User: The target is a tail protein from a viral metagenome, possibly just one domain of it.

Target sequence: MAEGSVTVTTAATLIVAANPGREELVIESDTAFLWGITSSLATTNGINLAANDMLIFSTDARSYKGPVYGIVGSSTAHVHYVEILRQ

Starting nanobody, numbered sequentially along the chain: EVQLVESGGGLVQAGGSLRLSCAASGFTLSLGLTTWYRQAPGKEREWVAAIDPDGNTVYADSVKGRFTISRDNSKNTVYLQMNSLKPEDTAVYYCNVLVLVRRFVFEDYWGQGTQVTVSS

Every structure and every effect on binding here comes from computation, not experiment.

What happens to predicted binding in the candidate with Phe106Leu and Asp108Gly?

Expert: It likely drops sharply. In the binder's CDR3, Phe106 packs against the target's Phe57 and Tyr64, while Asp108 only grazes its Arg62. The candidate has no reliable pose. Losing an aromatic ring between aromatic partners is a plausible cause, but the two replacements cannot be separated.

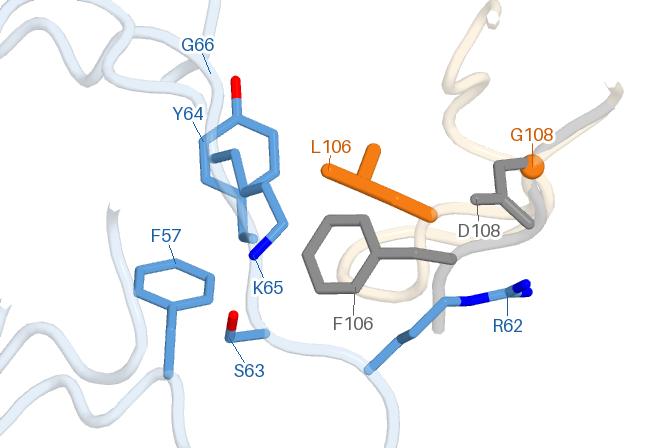
Phe106Leu and Asp108Gly on the baseline's pose near target Phe57, Arg62 and Tyr64, with old side chains gray, new ones orange and target residues blue. Here and below, any dashes link polar atoms that lie close in one sampled model; the text goes by what most predictions agree on, which may be fewer bonds.

User: Suppose Leu98Gly and Val99Pro were introduced. What would happen to binding?

Expert: It would probably weaken. Leu98 in CDR3 rests against the target's Lys65, and Val99 has no consistent contact. Glycine removes that packing side chain and proline restricts the backbone, so either might explain why the model cannot place this candidate with confidence.

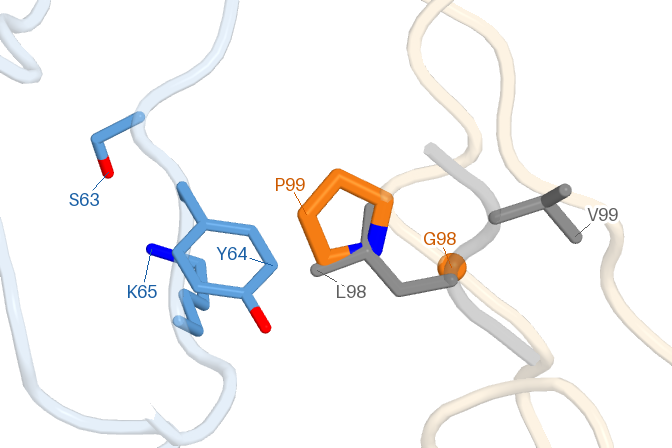
Leu98Gly and Val99Pro on the baseline's pose, with target Ser63, Tyr64 and Lys65.

User: With Phe104Thr, would you expect a stronger or weaker binder?

Expert: Much weaker, by prediction. Phe104 in CDR3 lies against the target's Trp35 and Leu55, and with threonine no dependable pose emerges. The smaller, more polar side chain presumably covers less of that hydrophobic patch, a loss the starting design seems unable to absorb.

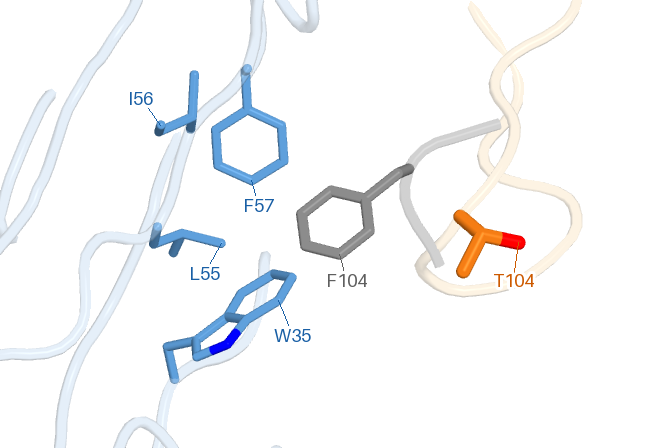
Phe104Thr on the baseline's pose, with target Trp35, Leu55 and Phe57.

User: Which direction does predicted affinity move with Asp52Trp and Asp54Ser?

Expert: Steeply downward in the model. In CDR2, Asp52 sits against the target's Pro67, and Asp54 hydrogen-bonds to its Tyr69 and to both the side chain and backbone of its Ser39. The candidate's placement is uncertain. Tryptophan may be too bulky, or serine too short to keep those bonds.

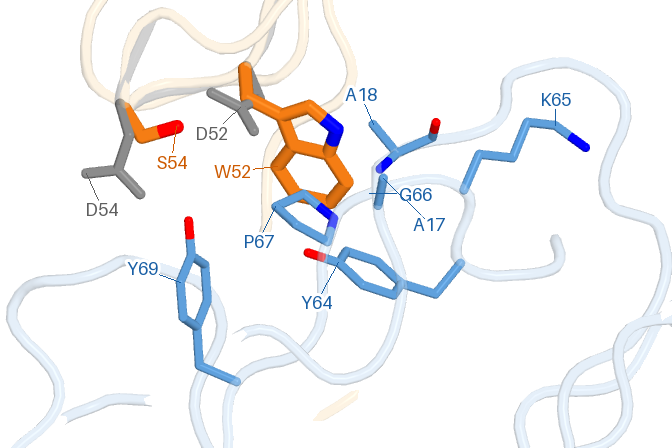
Asp52Trp and Asp54Ser on the baseline's pose, with target Lys65, Pro67 and Tyr69.

User: Would the binder hold the target more firmly with Val58Leu and Phe106Glu?

Expert: No, far less firmly, the prediction says, and without a credible pose. Val58 in CDR2 packs against the target's Pro20, and leucine changes the shape of that contact. Glutamate puts a charge where Phe106 meets the target's Phe57 and Tyr64, which looks costlier, though neither replacement appears alone.

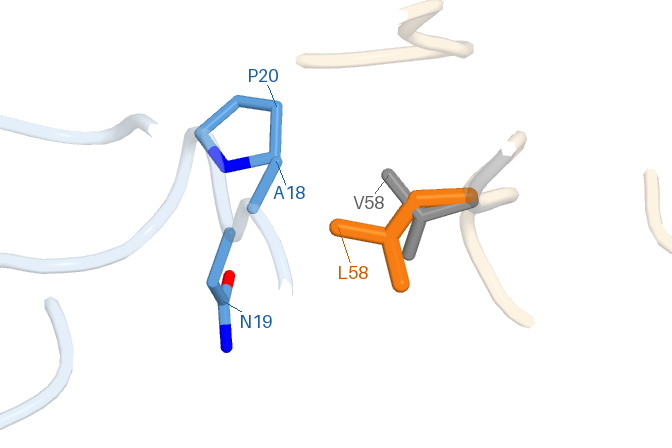
Val58Leu on the baseline's pose, with target Ala18, Asn19 and Pro20.

User: What happens to binding with Phe106Gly alone?

Expert: It likely falls a long way, and the model finds no convincing pose. This single replacement isolates the position. Glycine removes the ring that meets the target's Phe57 and Tyr64 and loosens the backbone, suggesting that Phe106 anchors CDR3.

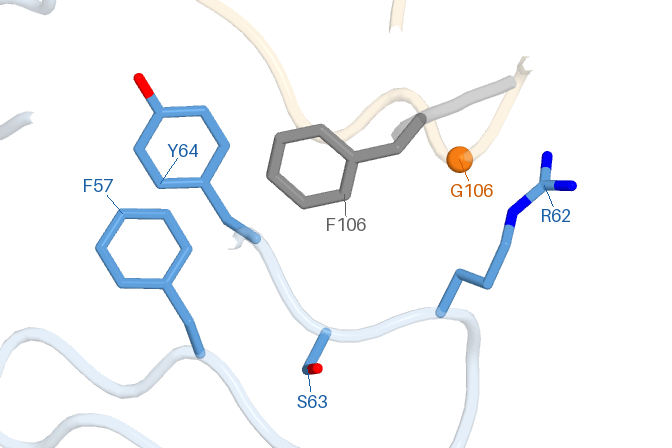
Phe106Gly on the baseline's pose, with target Phe57, Arg62 and Tyr64.

User: Suppose the binder carried Asp54Gln and Phe106Asp. How would it bind?

Expert: Probably much more weakly, with no trustworthy pose. Glutamine is longer than Asp54 and may misalign the hydrogen bonds to the target's Ser39 and Tyr69. Aspartate, meanwhile, replaces the aromatic packing of Phe106 with a charge, which could be enough by itself.

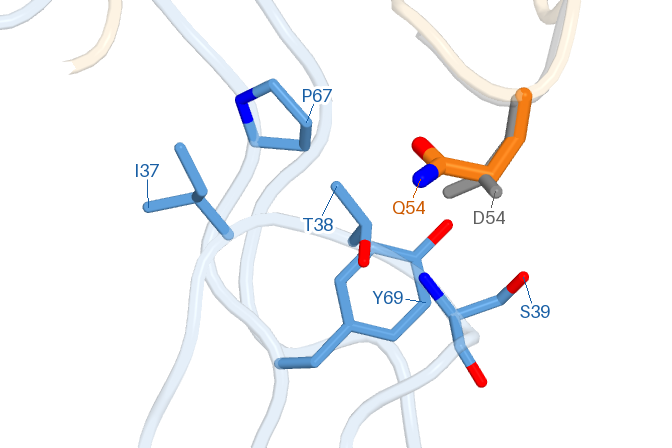
Asp54Gln on the baseline's pose, with target Thr38, Ser39 and Tyr69.

User: Would you call the Leu33Phe candidate stronger or weaker?

Expert: Far weaker, as modelled. Leu33 in CDR1 fits against the target's Ala18 and Lys65. Phenylalanine is also hydrophobic, yet the pose becomes unreliable, so the space probably cannot take a larger, rigid ring.

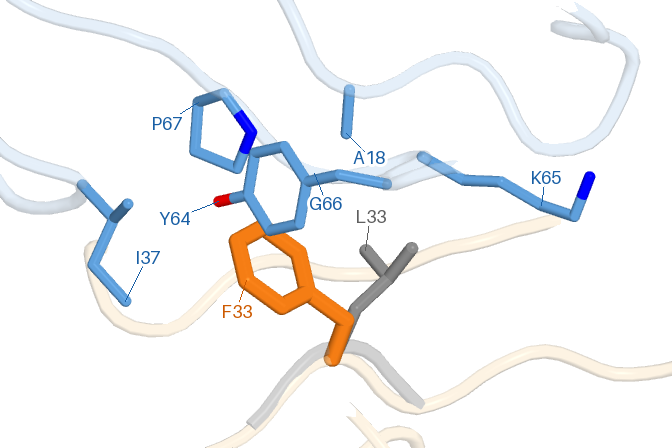
Leu33Phe on the baseline's pose, with target Ala18, Lys65 and Gly66.

User: Which way does computed affinity move with Pro53Tyr?

Expert: Sharply downward in the prediction, which settles on no clear pose. Pro53 touches the target's Thr38 and stiffens CDR2 just before the hydrogen-bonding Asp54. Tyrosine may both relax that turn and crowd the target.

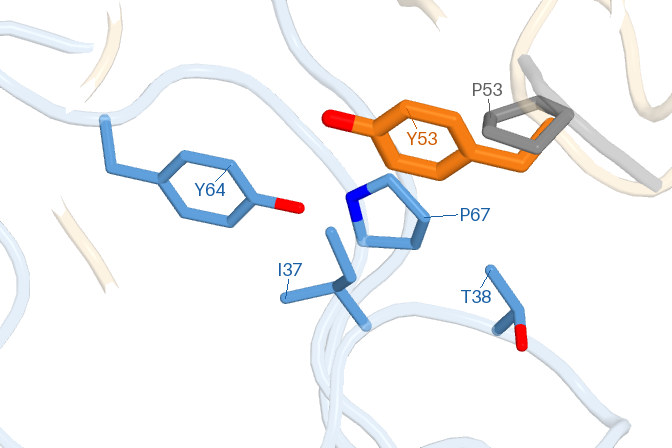
Pro53Tyr on the baseline's pose, with target Ile37, Thr38 and Pro67.

User: Would Asp54Asn with Leu100Ile give a firmer hold?

Expert: No, a much looser one is predicted, with the placement in doubt. Asparagine keeps the size of Asp54 but removes its charge beside the target's Ser39 and Tyr69. Isoleucine moves the branch point of CDR3's Leu100, which packs against the target's Ile37. Both are conservative replacements, and the blame cannot be divided.

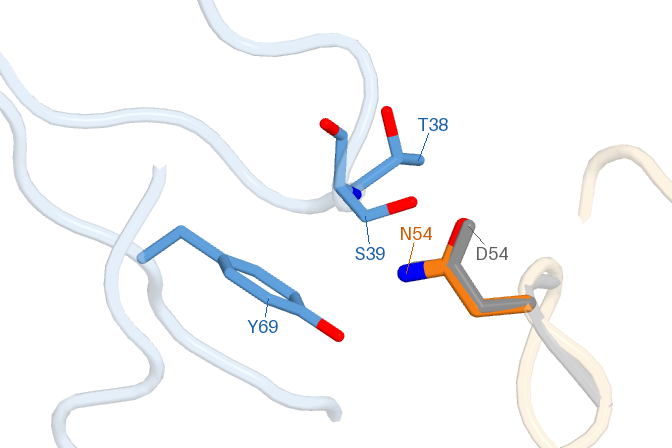
Asp54Asn on the baseline's pose, with target Thr38, Ser39 and Tyr69.

User: What happens to binding with Val58Ile and Phe104Thr together?

Expert: It likely goes up, and this candidate becomes the baseline. Ile58 packs against the target's Pro20, as valine does. Thr104 keeps the contact with the target's Leu55 but loses Trp35, and the binder's Leu33 loses the target's Ala18.

Since Phe104Thr alone fares so poorly, Ile58 makes the difference between those two candidates. Its extra carbon may fit Pro20 more snugly, although the contacts themselves do not explain the gain.

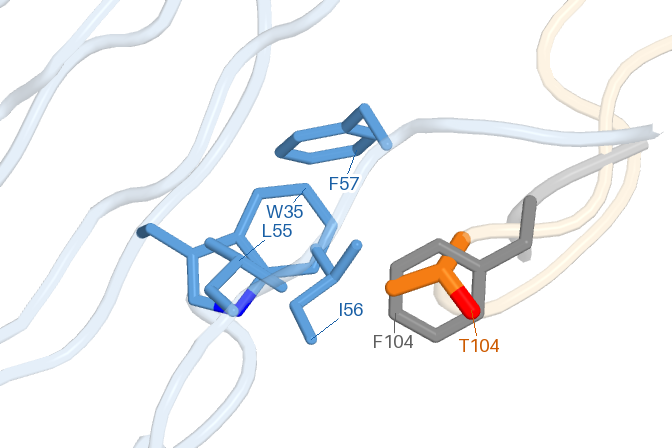
Phe104Thr, with target Trp35, Leu55 and Phe57.

User: Suppose Thr35Ile and Arg103Glu were added. What would binding do?

Expert: It would probably weaken greatly, and no reliable pose remains. In the baseline, Thr35 of CDR1 packs against the target's Pro20, while Arg103 of CDR3 lies on its Ile47 and hydrogen-bonds to its Asn48 backbone. Isoleucine might crowd Pro20, or the reversed charge might be unwelcome.

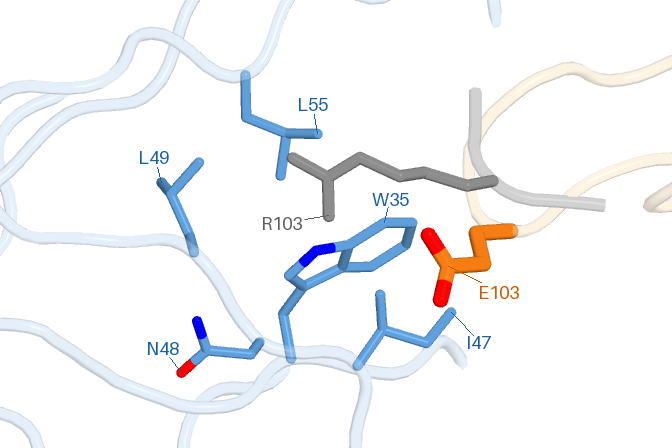
Arg103Glu on the baseline's pose, with target Trp35, Ile47 and Asn48.

User: Does Leu98Glu make a stronger or weaker binder?

Expert: Stronger, by prediction, and it is carried forward. Leu98 only packs against the target's Tyr64 and Lys65. Glutamate keeps that packing and adds a salt bridge to Lys65 and a hydrogen bond to its backbone, so a side chain offering both length and polar partners appears to suit this loop.

Elsewhere, the binder's Leu33 and Phe106 gain contacts with the target's Gly66 and Ile37 respectively, while Arg103 loses its bond to the target's Asn48.

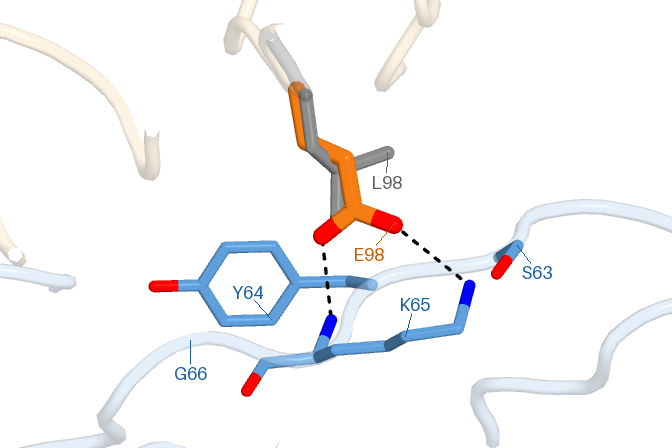
Leu98Glu, with target Tyr64, Lys65 and Gly66.

User: Where does predicted affinity go with Asp54Gln and Glu98Trp?

Expert: Far downward, with no dependable pose in the model. Tryptophan cannot reproduce Glu98's salt bridge with the target's Lys65 and adds considerable bulk, while glutamine may overreach the target's Ser39 and Tyr69. Two polar contact sites change at once, so either could be responsible.

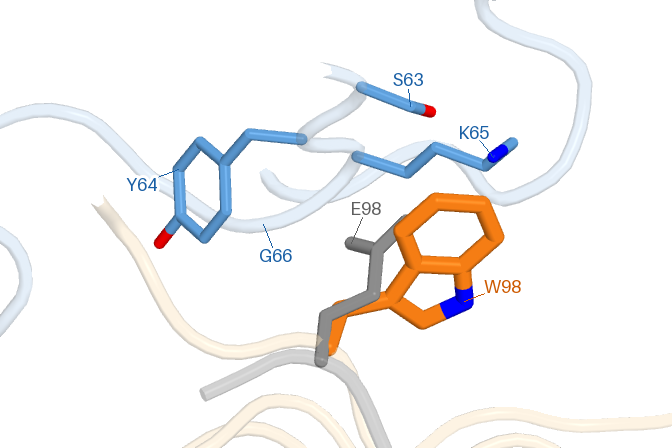
Glu98Trp on the baseline's pose, with target Tyr64, Lys65 and Gly66.

User: Would the binder hold on more firmly with Asp54Asn and Asn56Ser?

Expert: No, less firmly, according to the model. Asn54 keeps the hydrogen bonds to the target's Ser39 and Tyr69 and also touches its Thr38. Nearby in CDR2, Asn56 just brushes that tyrosine, and serine makes no lasting contact. So little changes that the contacts leave the decline unexplained, though aspartate's charge may make its bonds stronger.

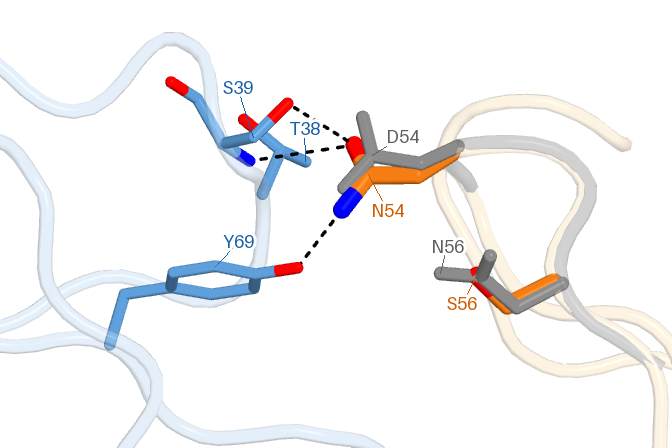
Asp54Asn and Asn56Ser, with target Thr38, Ser39 and Tyr69.

User: What happens to binding in the Arg103Gly and Val105Thr candidate?

Expert: It likely rises, making this the new baseline. Arg103 by now only skims the target's Gly46 and Ile47, and glycine likewise skims its Trp35 and Ile47. Neither valine nor threonine at 105 makes a consistent contact.

The main shifts lie elsewhere. Glu98 loses its salt bridge but gains a hydrogen bond to the target's Gly66 backbone. Leu100 reaches the target's Tyr64, Leu33 trades the target's Gly66 for Ala18, and Phe106 leaves the target's Ile37. CDR3 may be settling differently, but neither replacement can be credited alone.

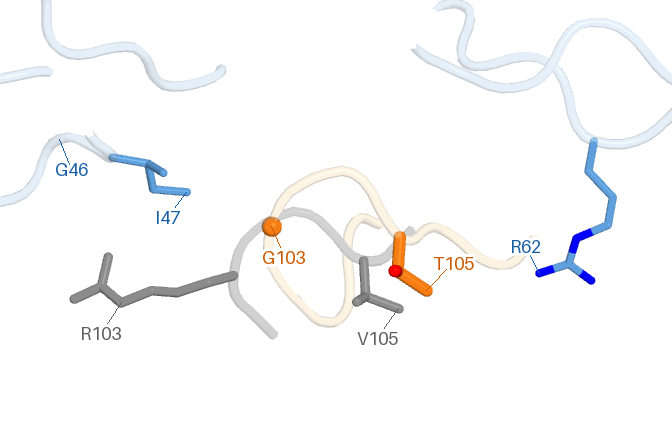
Arg103Gly and Val105Thr, with target Gly46, Ile47 and Arg62.

User: Suppose Leu31Lys were introduced. What would happen to binding?

Expert: Probably little change, so the baseline stays. Leucine and lysine at this CDR1 position both only graze the target's Ile37, which may be why a charge is tolerated. The binder's Thr104 picks up a contact with the target's Ile56, without clear benefit.

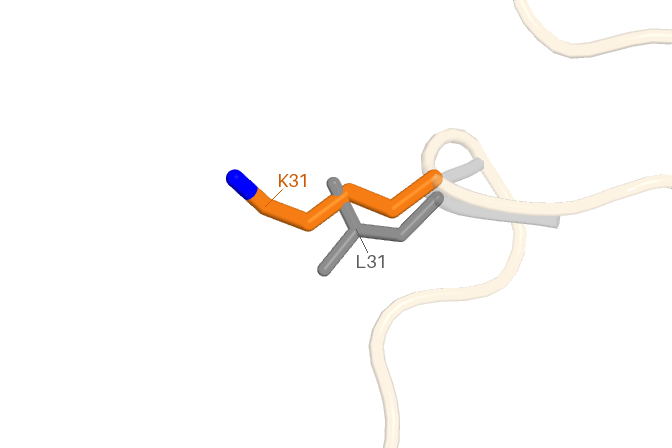
Leu31Lys, with no target residue close enough to be drawn.

User: With Thr57Ile, is the binder stronger or weaker?

Expert: Neither; it is predicted to be comparable, and the replacement is not kept. This CDR2 position has no persistent target contact with either side chain, so the added hydrophobic surface apparently has nothing to pack against.

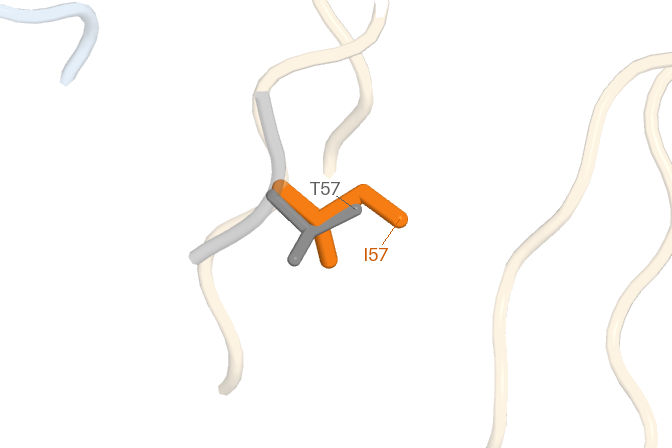
Thr57Ile, with no target residue near enough to show.

User: Which direction does modelled affinity move with Val99Arg?

Expert: Nowhere much; it likely stays put, as does the baseline. Neither valine nor arginine engages the target steadily. Although its neighbours Glu98 and Leu100 both make contacts, this side chain presumably points away from the interface.

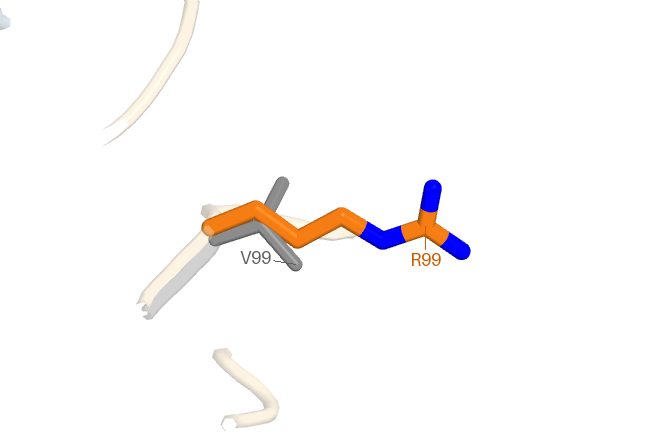
Val99Arg, with no target residue within drawing range.

User: Which design comes out best, and what does this target want from a binder?

Expert: The best carries Val58Ile, Leu98Glu, Arg103Gly, Phe104Thr and Val105Thr. It is predicted to bind far better than the starting design, with a confidently modelled interface.

Final sequence: EVQLVESGGGLVQAGGSLRLSCAASGFTLSLGLTTWYRQAPGKEREWVAAIDPDGNTIYADSVKGRFTISRDNSKNTVYLQMNSLKPEDTAVYYCNVEVLVRGTTFEDYWGQGTQVTVSS

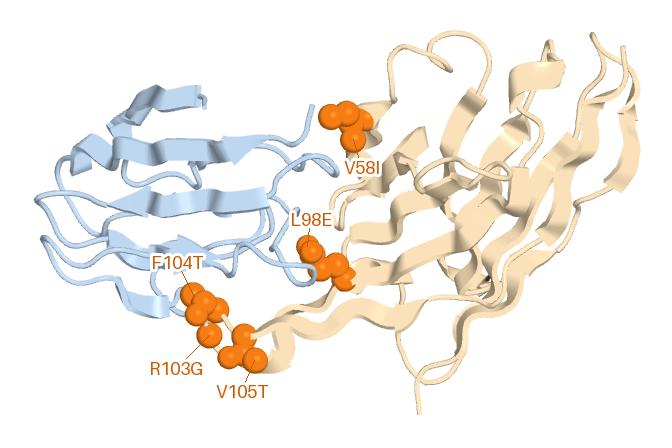
The whole final complex, with the target pale blue, the binder pale orange and side chains that differ from the start as orange spheres.

The predictions favor hydrophobic packing in two places. Around the target's Pro20 sit the binder's Thr35, Trp47, Ala50 and Ile58, with isoleucine preferred over valine at 58, at least alongside Thr104. In CDR3, Leu100 covers the target's Trp35, Ile37, Phe57 and Tyr64, and Thr104 meets Trp35 and Phe57. Phe106 ends up against the target's Ser58 and its Arg62 to Tyr64 stretch, with a backbone hydrogen bond to Arg62. It is best left aromatic, since every candidate replacing it fares far worse.

They also favor two acidic side chains. Asp54 hydrogen-bonds to the target's Ser39 and Tyr69, although it is only ever replaced together with another residue. Glu98 bonds to the backbone of the target's Lys65 and Gly66, and its salt bridge appears dispensable. The framework's Glu44 also pairs with the target's Arg86, but no candidate tests it.

Binder positions 31, 57 and 99 accept the replacements tried without a predicted gain. The predictions argue against bulky rings in place of Leu33 or Pro53, against shrinking Phe104 without Ile58 in place, and against giving up Asp54 or Phe106.